User: The target is a DUF7661 domain-containing protein from Microbulbifer.

Target sequence: MERYKYNIFGREVLVERNKNHWKTFYQSSEGKRRDTEIFVPPEITEGELTQYLSDLCHEWATERHPFVVRLGKK

Starting nanobody: QVQLVESGGGLVQPGGSLRLSCAASGFSFSSSSINAMGWFRQAPGQGLEAVAAINLKTGVAYYADSVKGRFTISRDNSKNTLYLQMNSLRAEDTAVYYCAADKSKSAVDPLDFEYWGQGTLVTVSS

Modelled complex:
């Protein structure tokens, strides 16, 4: 299982690859996870993930939070 | 031919400061399709991580939580140079720091950035 941390326009999201599917979770500062509405198709690769999330979540962008940032692989 | 050349790395004690520079050529910060620049770092045995990024057109910046309040990204359009001011340095800041640039307005990911500098080593050690 591969796990990627993201800041998506100011929201911290954990994106996990589990063999043939992606799962996404909001992550609080206390480490609690809850499911998101974000669907990532299984054919999206690791290299395509950041641009895909940027396109999918574009309405979340604000002047203060204009970026989708890959924070690392964990 | 976009080129990015970093300078300013070195050995520094914990609590110290360094300023990294990234001289850009082959495009202008104010008048090109390149919209994002940033600093990424790679510690020994680790992957690349975003440290700070800036939208070249708006000046709005992102900082990793680990560097907020200590690092400042900036640019000087007249010198076509990006900077990273690093204050209150810690041992965990030890890494090779890379300047990078991309056309994207929003996506900050080492896998997506098209243009890269050679890297400059920052070592924080007592």
């Amino acid at each position: 299982m591969e796990r990627y941390k993201y800041n998506i326009f100011g929201r911290e999201v954990l994106v996990e690859r589990n063999k043939n599917h992606w799962k996404t979770f909001y992550q609080s500062s206390e480490g609690k996870r809850r499911d998101t509405e974000i669907f990532v198709p299984p054919e999206i690769t690791e290299g395509e993930l950041t641009q895909y999330l940027s396109d999918l979540c574009h309405e979340w962008a604000t002047e203060r939070h204009p970026f989708v940032v890959r924070l690392g692989k964990k | 031919q976009v080129q990015l050349v970093e300078s300013g790395g070195g050995l520094v004690q914990p609590g110290g400061s360094l300023r990294l520079s990234c001289a850009a050529s082959g495009f202008s910060f104010s008048s090109s399709s390149i919209n994002a620049m940033g600093w990424f770092r790679q510690a020994p045995g680790q992957g690349l991580e975003a440290v700070a990024a800036i939208n070249l057109k708006t000046g709005v910046a992102y900082y990793a939580d680990s560097v907020k309040g200590r690092f400042t990204i900036s640019r000087d359009n007249s010198k076509n140079t990006l900077y990273l001011q690093m204050n209150s340095l810690r041992a965990e800041d030890t890494a090779v720091y890379y300047c990078a640039a991309d056309k994207s307005k929003s996506a900050v990911d080492p896998l997506d950035f098209e243009y890269w500098g050679q890297g400059t080593l920052v070592t924080v050690s007592s």

Model: All structures and binding effects here are inferred by computation, not measured.

User: Numbering each chain sequentially, what verdict would you give the nanobody substitution D to L at position 109?

Model: Unfavourable; predicted binding goes down. In CDR3, D109 packs against target T50 and R70, hydrogen-bonding to the first and forming a salt bridge with the second. Leucine can make neither bond, which may be why the variant has no reliable pose.

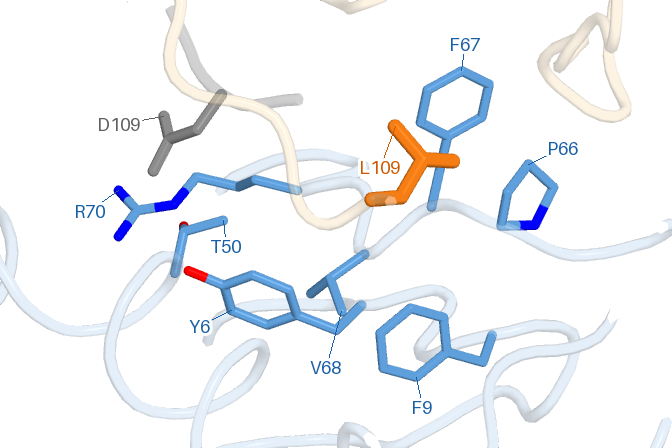
D to L at position 109, overlaid on the earlier pose, with the old side chain gray, the new one orange and target residues, including T50 and R70, blue. Only one of the repeated predictions is pictured each time, with dashes for its possible hydrogen bonds; the text counts only contacts that most of the models share.

User: Predict the effect of S to Y at position 106 on complex formation.

Model: Complex formation is predicted to be favoured, and this variant becomes the reference, the best design so far. This CDR3 residue gives up a hydrogen bond to target S54 but keeps its contact with F9 and backbone bond with V68. The ring also reaches target H58 and A61, which probably outweighs the loss.

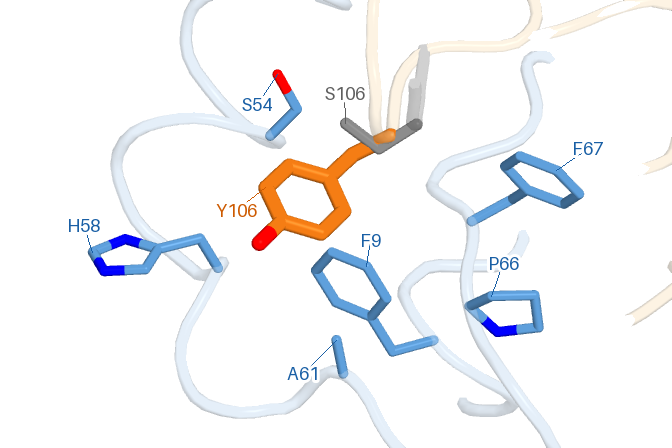
S to Y at position 106, with target F9, S54, H58 and A61.

User: Would D to N at position 112 be worth keeping?

Model: Yes, modelled binding improves, making this the reference. D112 in CDR3 only grazes target G47 and T50, whereas asparagine hydrogen-bonds to the G47 backbone. Its amide can donate a hydrogen bond where aspartate cannot, a plausible source of the gain.

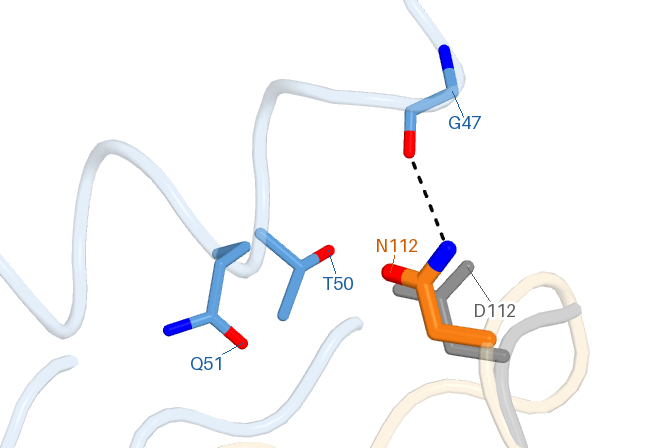
D to N at position 112, with target G47, T50 and Q51.

User: Is binding lost with A to R at position 53 plus Y to H at position 62?

Model: Yes, predicted binding declines sharply. Both CDR2 residues originally rest against target F67, and Y62 also meets target V69. The variant cannot be placed confidently. A bulky charge and a more polar ring may suit this hydrophobic patch poorly, but neither can be blamed alone.

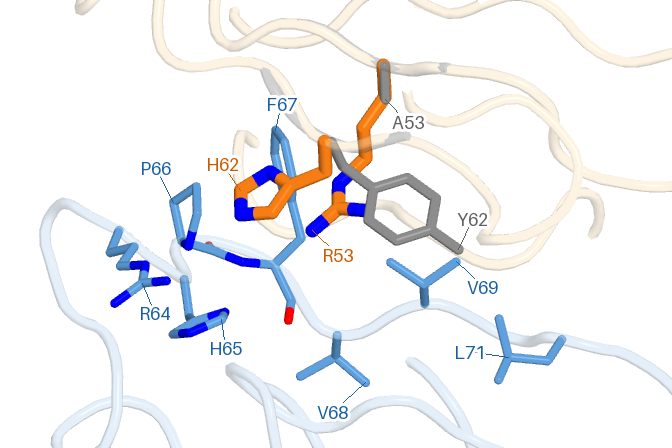
A to R at position 53 and Y to H at position 62, overlaid on the earlier pose near target F67 and V69.

User: Does Y to W at position 106 represent an improvement?

Model: No, a predicted regression. Tryptophan retains tyrosine's contacts with target F9, H58, A61 and V68, and adds S54, so the contacts do not explain it. The larger ring may simply fit less comfortably.

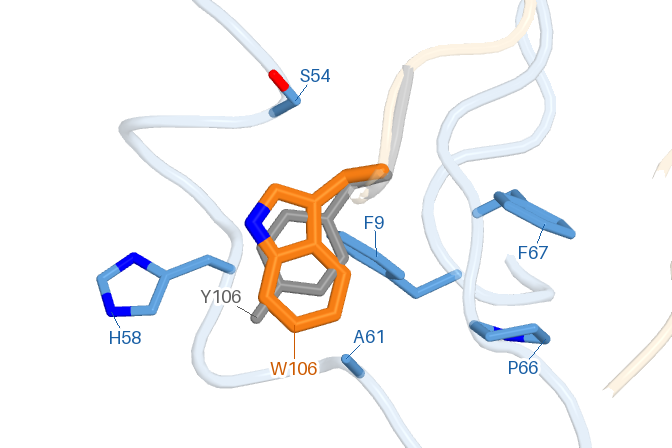
Y to W at position 106, with target F9, S54, H58 and A61.

User: What is your verdict on L to V at position 111?

Model: Unfavourable; binding is expected to fall. In the reference, L111 of CDR3 lies against target R70, while the shorter valine only brushes G47. Valine also branches close to the backbone, which might suit this loop poorly.

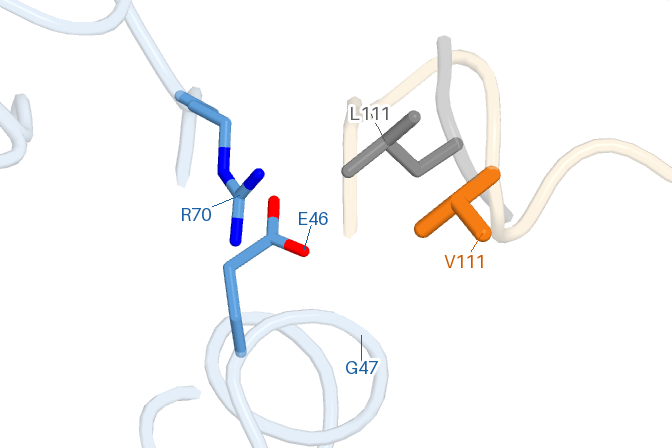
L to V at position 111, with target E46, G47 and R70.

User: How would A to I at position 36, together with A to R at position 61, affect complex formation?

Model: It is predicted to be favoured, and both substitutions enter the reference. Neither alanine has a steady target contact. Now I36 in CDR1 packs against target F67, while R61 in CDR2 skims P66 and F67. Among other shifts, binder V60 gains contact with F67 as A53 loses it, and binder N112 switches its hydrogen bond to target Q51. Better hydrophobic cover of F67 may help, though this step isolates neither substitution.

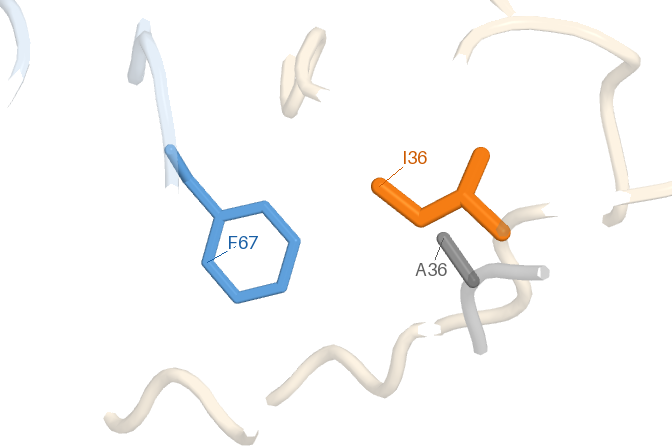
A to I at position 36, with target F67.

User: If L to D at position 111 were adopted, would it be worth keeping?

Model: Not especially; predicted binding barely changes, so leucine stays. In this reference it contacts target E46. Aspartate forms a salt bridge with target R70 but sits near the negative charge of E46, and the effects may cancel.

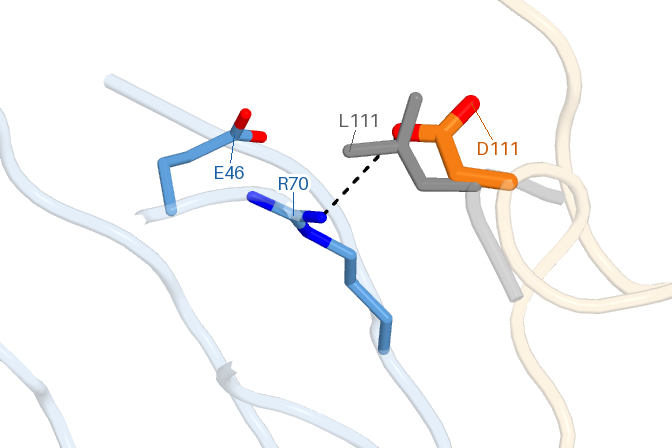
L to D at position 111, with target E46 and R70.

User: Is binding lost with V to G at position 60?

Model: No, a gain is predicted, and this becomes the reference. V60 in CDR2 presses against target P66 and F67, which glycine hardly reaches. Binder A53 regains F67 and L111 meets target R70, while the D109 salt bridge and N112 bond to target Q51 drop out. These mixed changes give no clear explanation, though glycine may let the loop settle better.

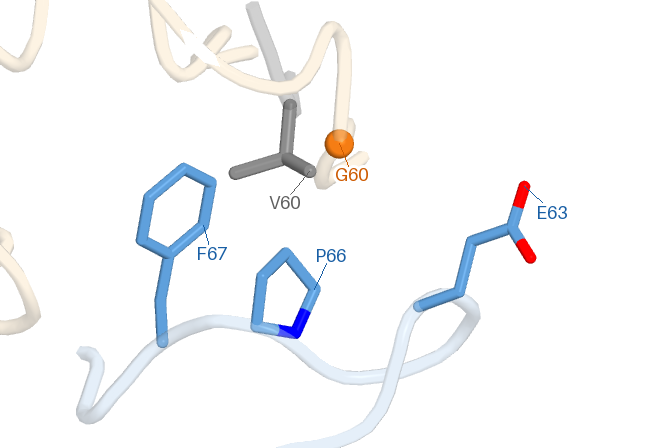
V to G at position 60, with target E63, P66 and F67.

User: Is Y to L at position 62 an improvement?

Model: No, computed binding regresses. Leucine touches target F67 and V69 just as tyrosine does. With the partners unchanged, the inference is that a broad aromatic ring covers them better.

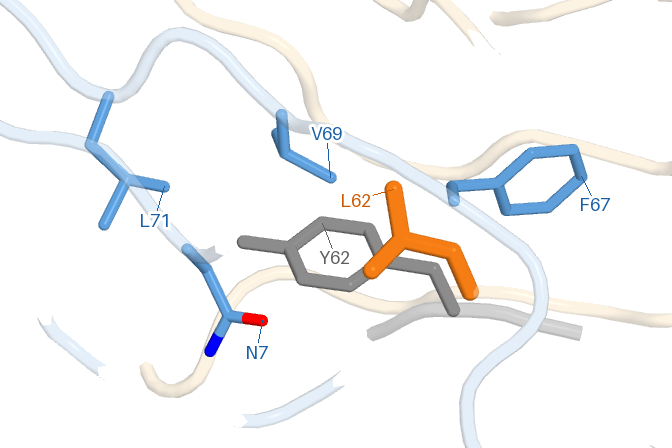
Y to L at position 62, with target N7, F67, V69 and L71.

User: What verdict would you give K to F at position 105?

Model: Neutral; predicted binding is flat, and lysine stays. Either side chain at this CDR3 position only grazes target P66 and F67, so the ring seems to find little to pack against.

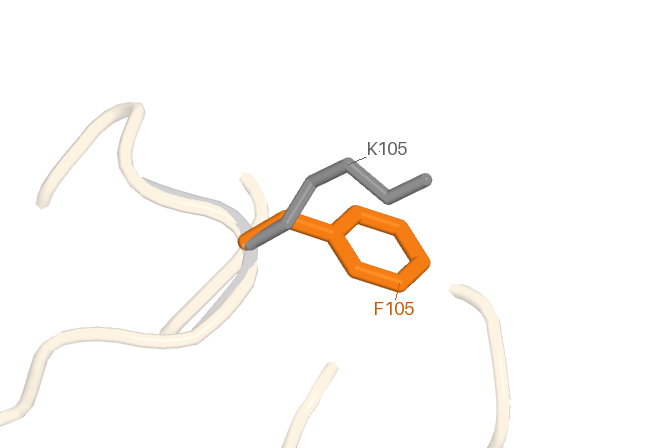
K to F at position 105, with no target residue near enough to draw.

User: Predict the outcome of D to L at position 109 in the current reference.

Model: Complex formation is predicted to be strongly disfavoured. Here D109 lacks the salt bridge but still hydrogen-bonds to target T50 and lies against T50 and R70. Leucine again yields no dependable pose, suggesting that aspartate's polar fit matters beyond the salt bridge.

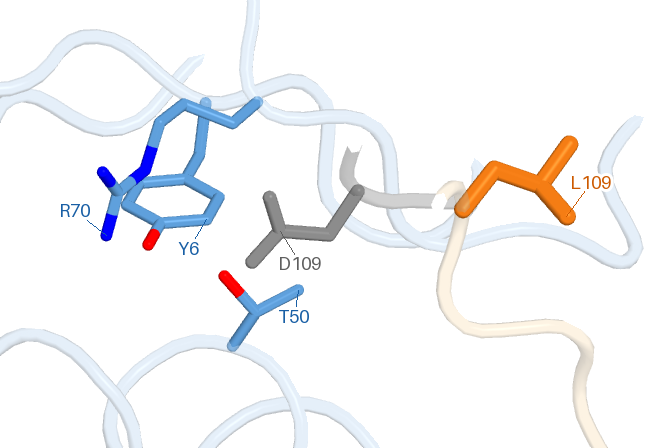
D to L at position 109, with target Y6, T50 and R70.

User: Would S to G at position 32 be worth adopting?

Model: Not especially; modelled binding hardly moves, so serine stays. Neither residue makes lasting contact with the target from this CDR1 position.

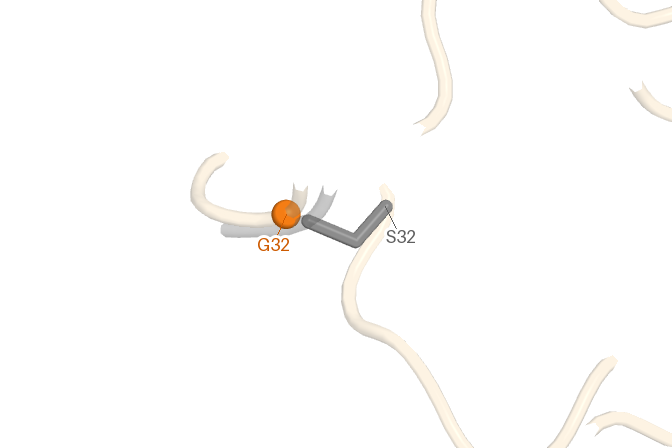
S to G at position 32, with no target residue near enough to draw.

User: Is binding lost with L to E at position 111?

Model: No, it is predicted to be preserved, and the reference stands. Leucine's contact with target R70 goes and glutamate finds no steady partner, while binder D109 recovers its salt bridge to R70. Packing at 111 thus looks dispensable, so its loss alone does not explain the valine result.

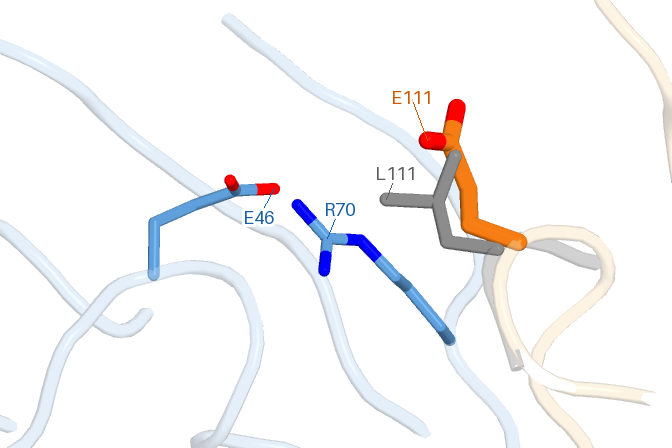
L to E at position 111, with target E46 and R70.

User: Does I to Y at position 36 with N to D at position 55 represent an improvement?

Model: No, a large predicted regression. I36 and CDR2's N55 both sit against target F67, and the variant has no trustworthy pose. Tyrosine may crowd the site, or aspartate may bury a charge beside the ring; this step cannot separate the two.

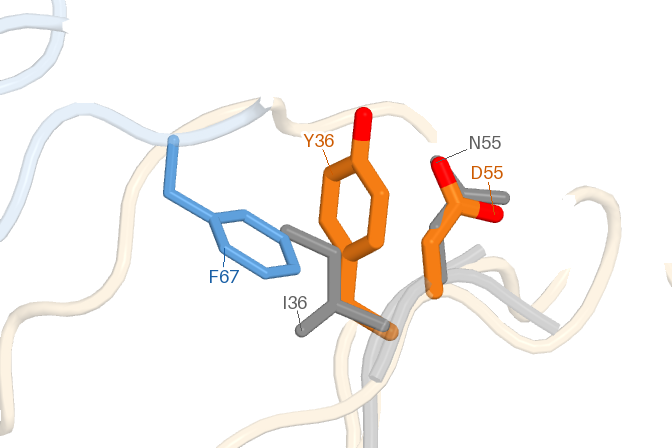
I to Y at position 36 and N to D at position 55, with target F67.

User: What is your verdict on K to S at position 103?

Model: Neutral; expected binding is level, and lysine stays. This CDR3 position has no stable target contact before or after.

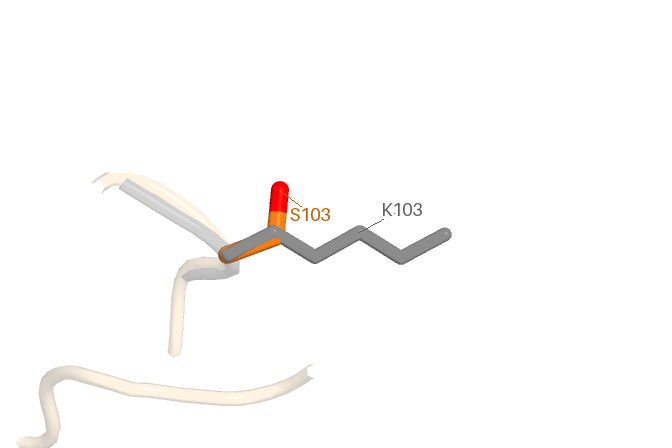
K to S at position 103, with no target residue near enough to draw.

User: Which design is best overall?

Model: The reference carrying I36, G60, R61, Y106 and N112. It has a confidently modelled interface and is predicted to bind far better than the start.

Its sequence: QVQLVESGGGLVQPGGSLRLSCAASGFSFSSSSINIMGWFRQAPGQGLEAVAAINLKTGGRYYADSVKGRFTISRDNSKNTLYLQMNSLRAEDTAVYYCAADKSKYAVDPLNFEYWGQGTLVTVSS

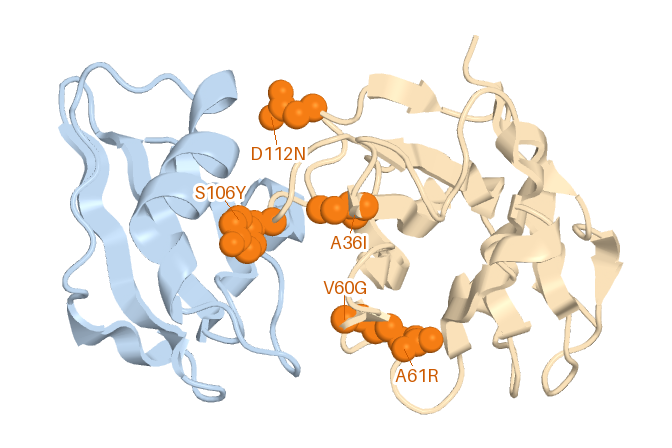
The final complex, with the target pale blue, the binder pale orange and side chains that differ from the start as orange spheres.

User: What does this target want from a binder?

Model: The predictions favour a CDR3 whose backbone pairs with target V68 and R70 through binder positions 106 and 108. They prefer tyrosine over serine or tryptophan at 106, against target F9, H58 and A61. They also favour aspartate at 109, beside target T50 and R70, and a neutral amide at 112, near target G47.

Target F67 is best surrounded by binder I36, A53, N55, V108 and an aromatic Y62, the last two also covering target V69, with glycine preferred to valine nearby at 60.

In the binder, the predictions argue against leucine at 109 or 62, valine at 111, and the paired substitutions that bring bulk and charge to the residues enclosing target F67. The substitutions tried at 32, 103 and 105, and acidic residues at 111, make little predicted difference.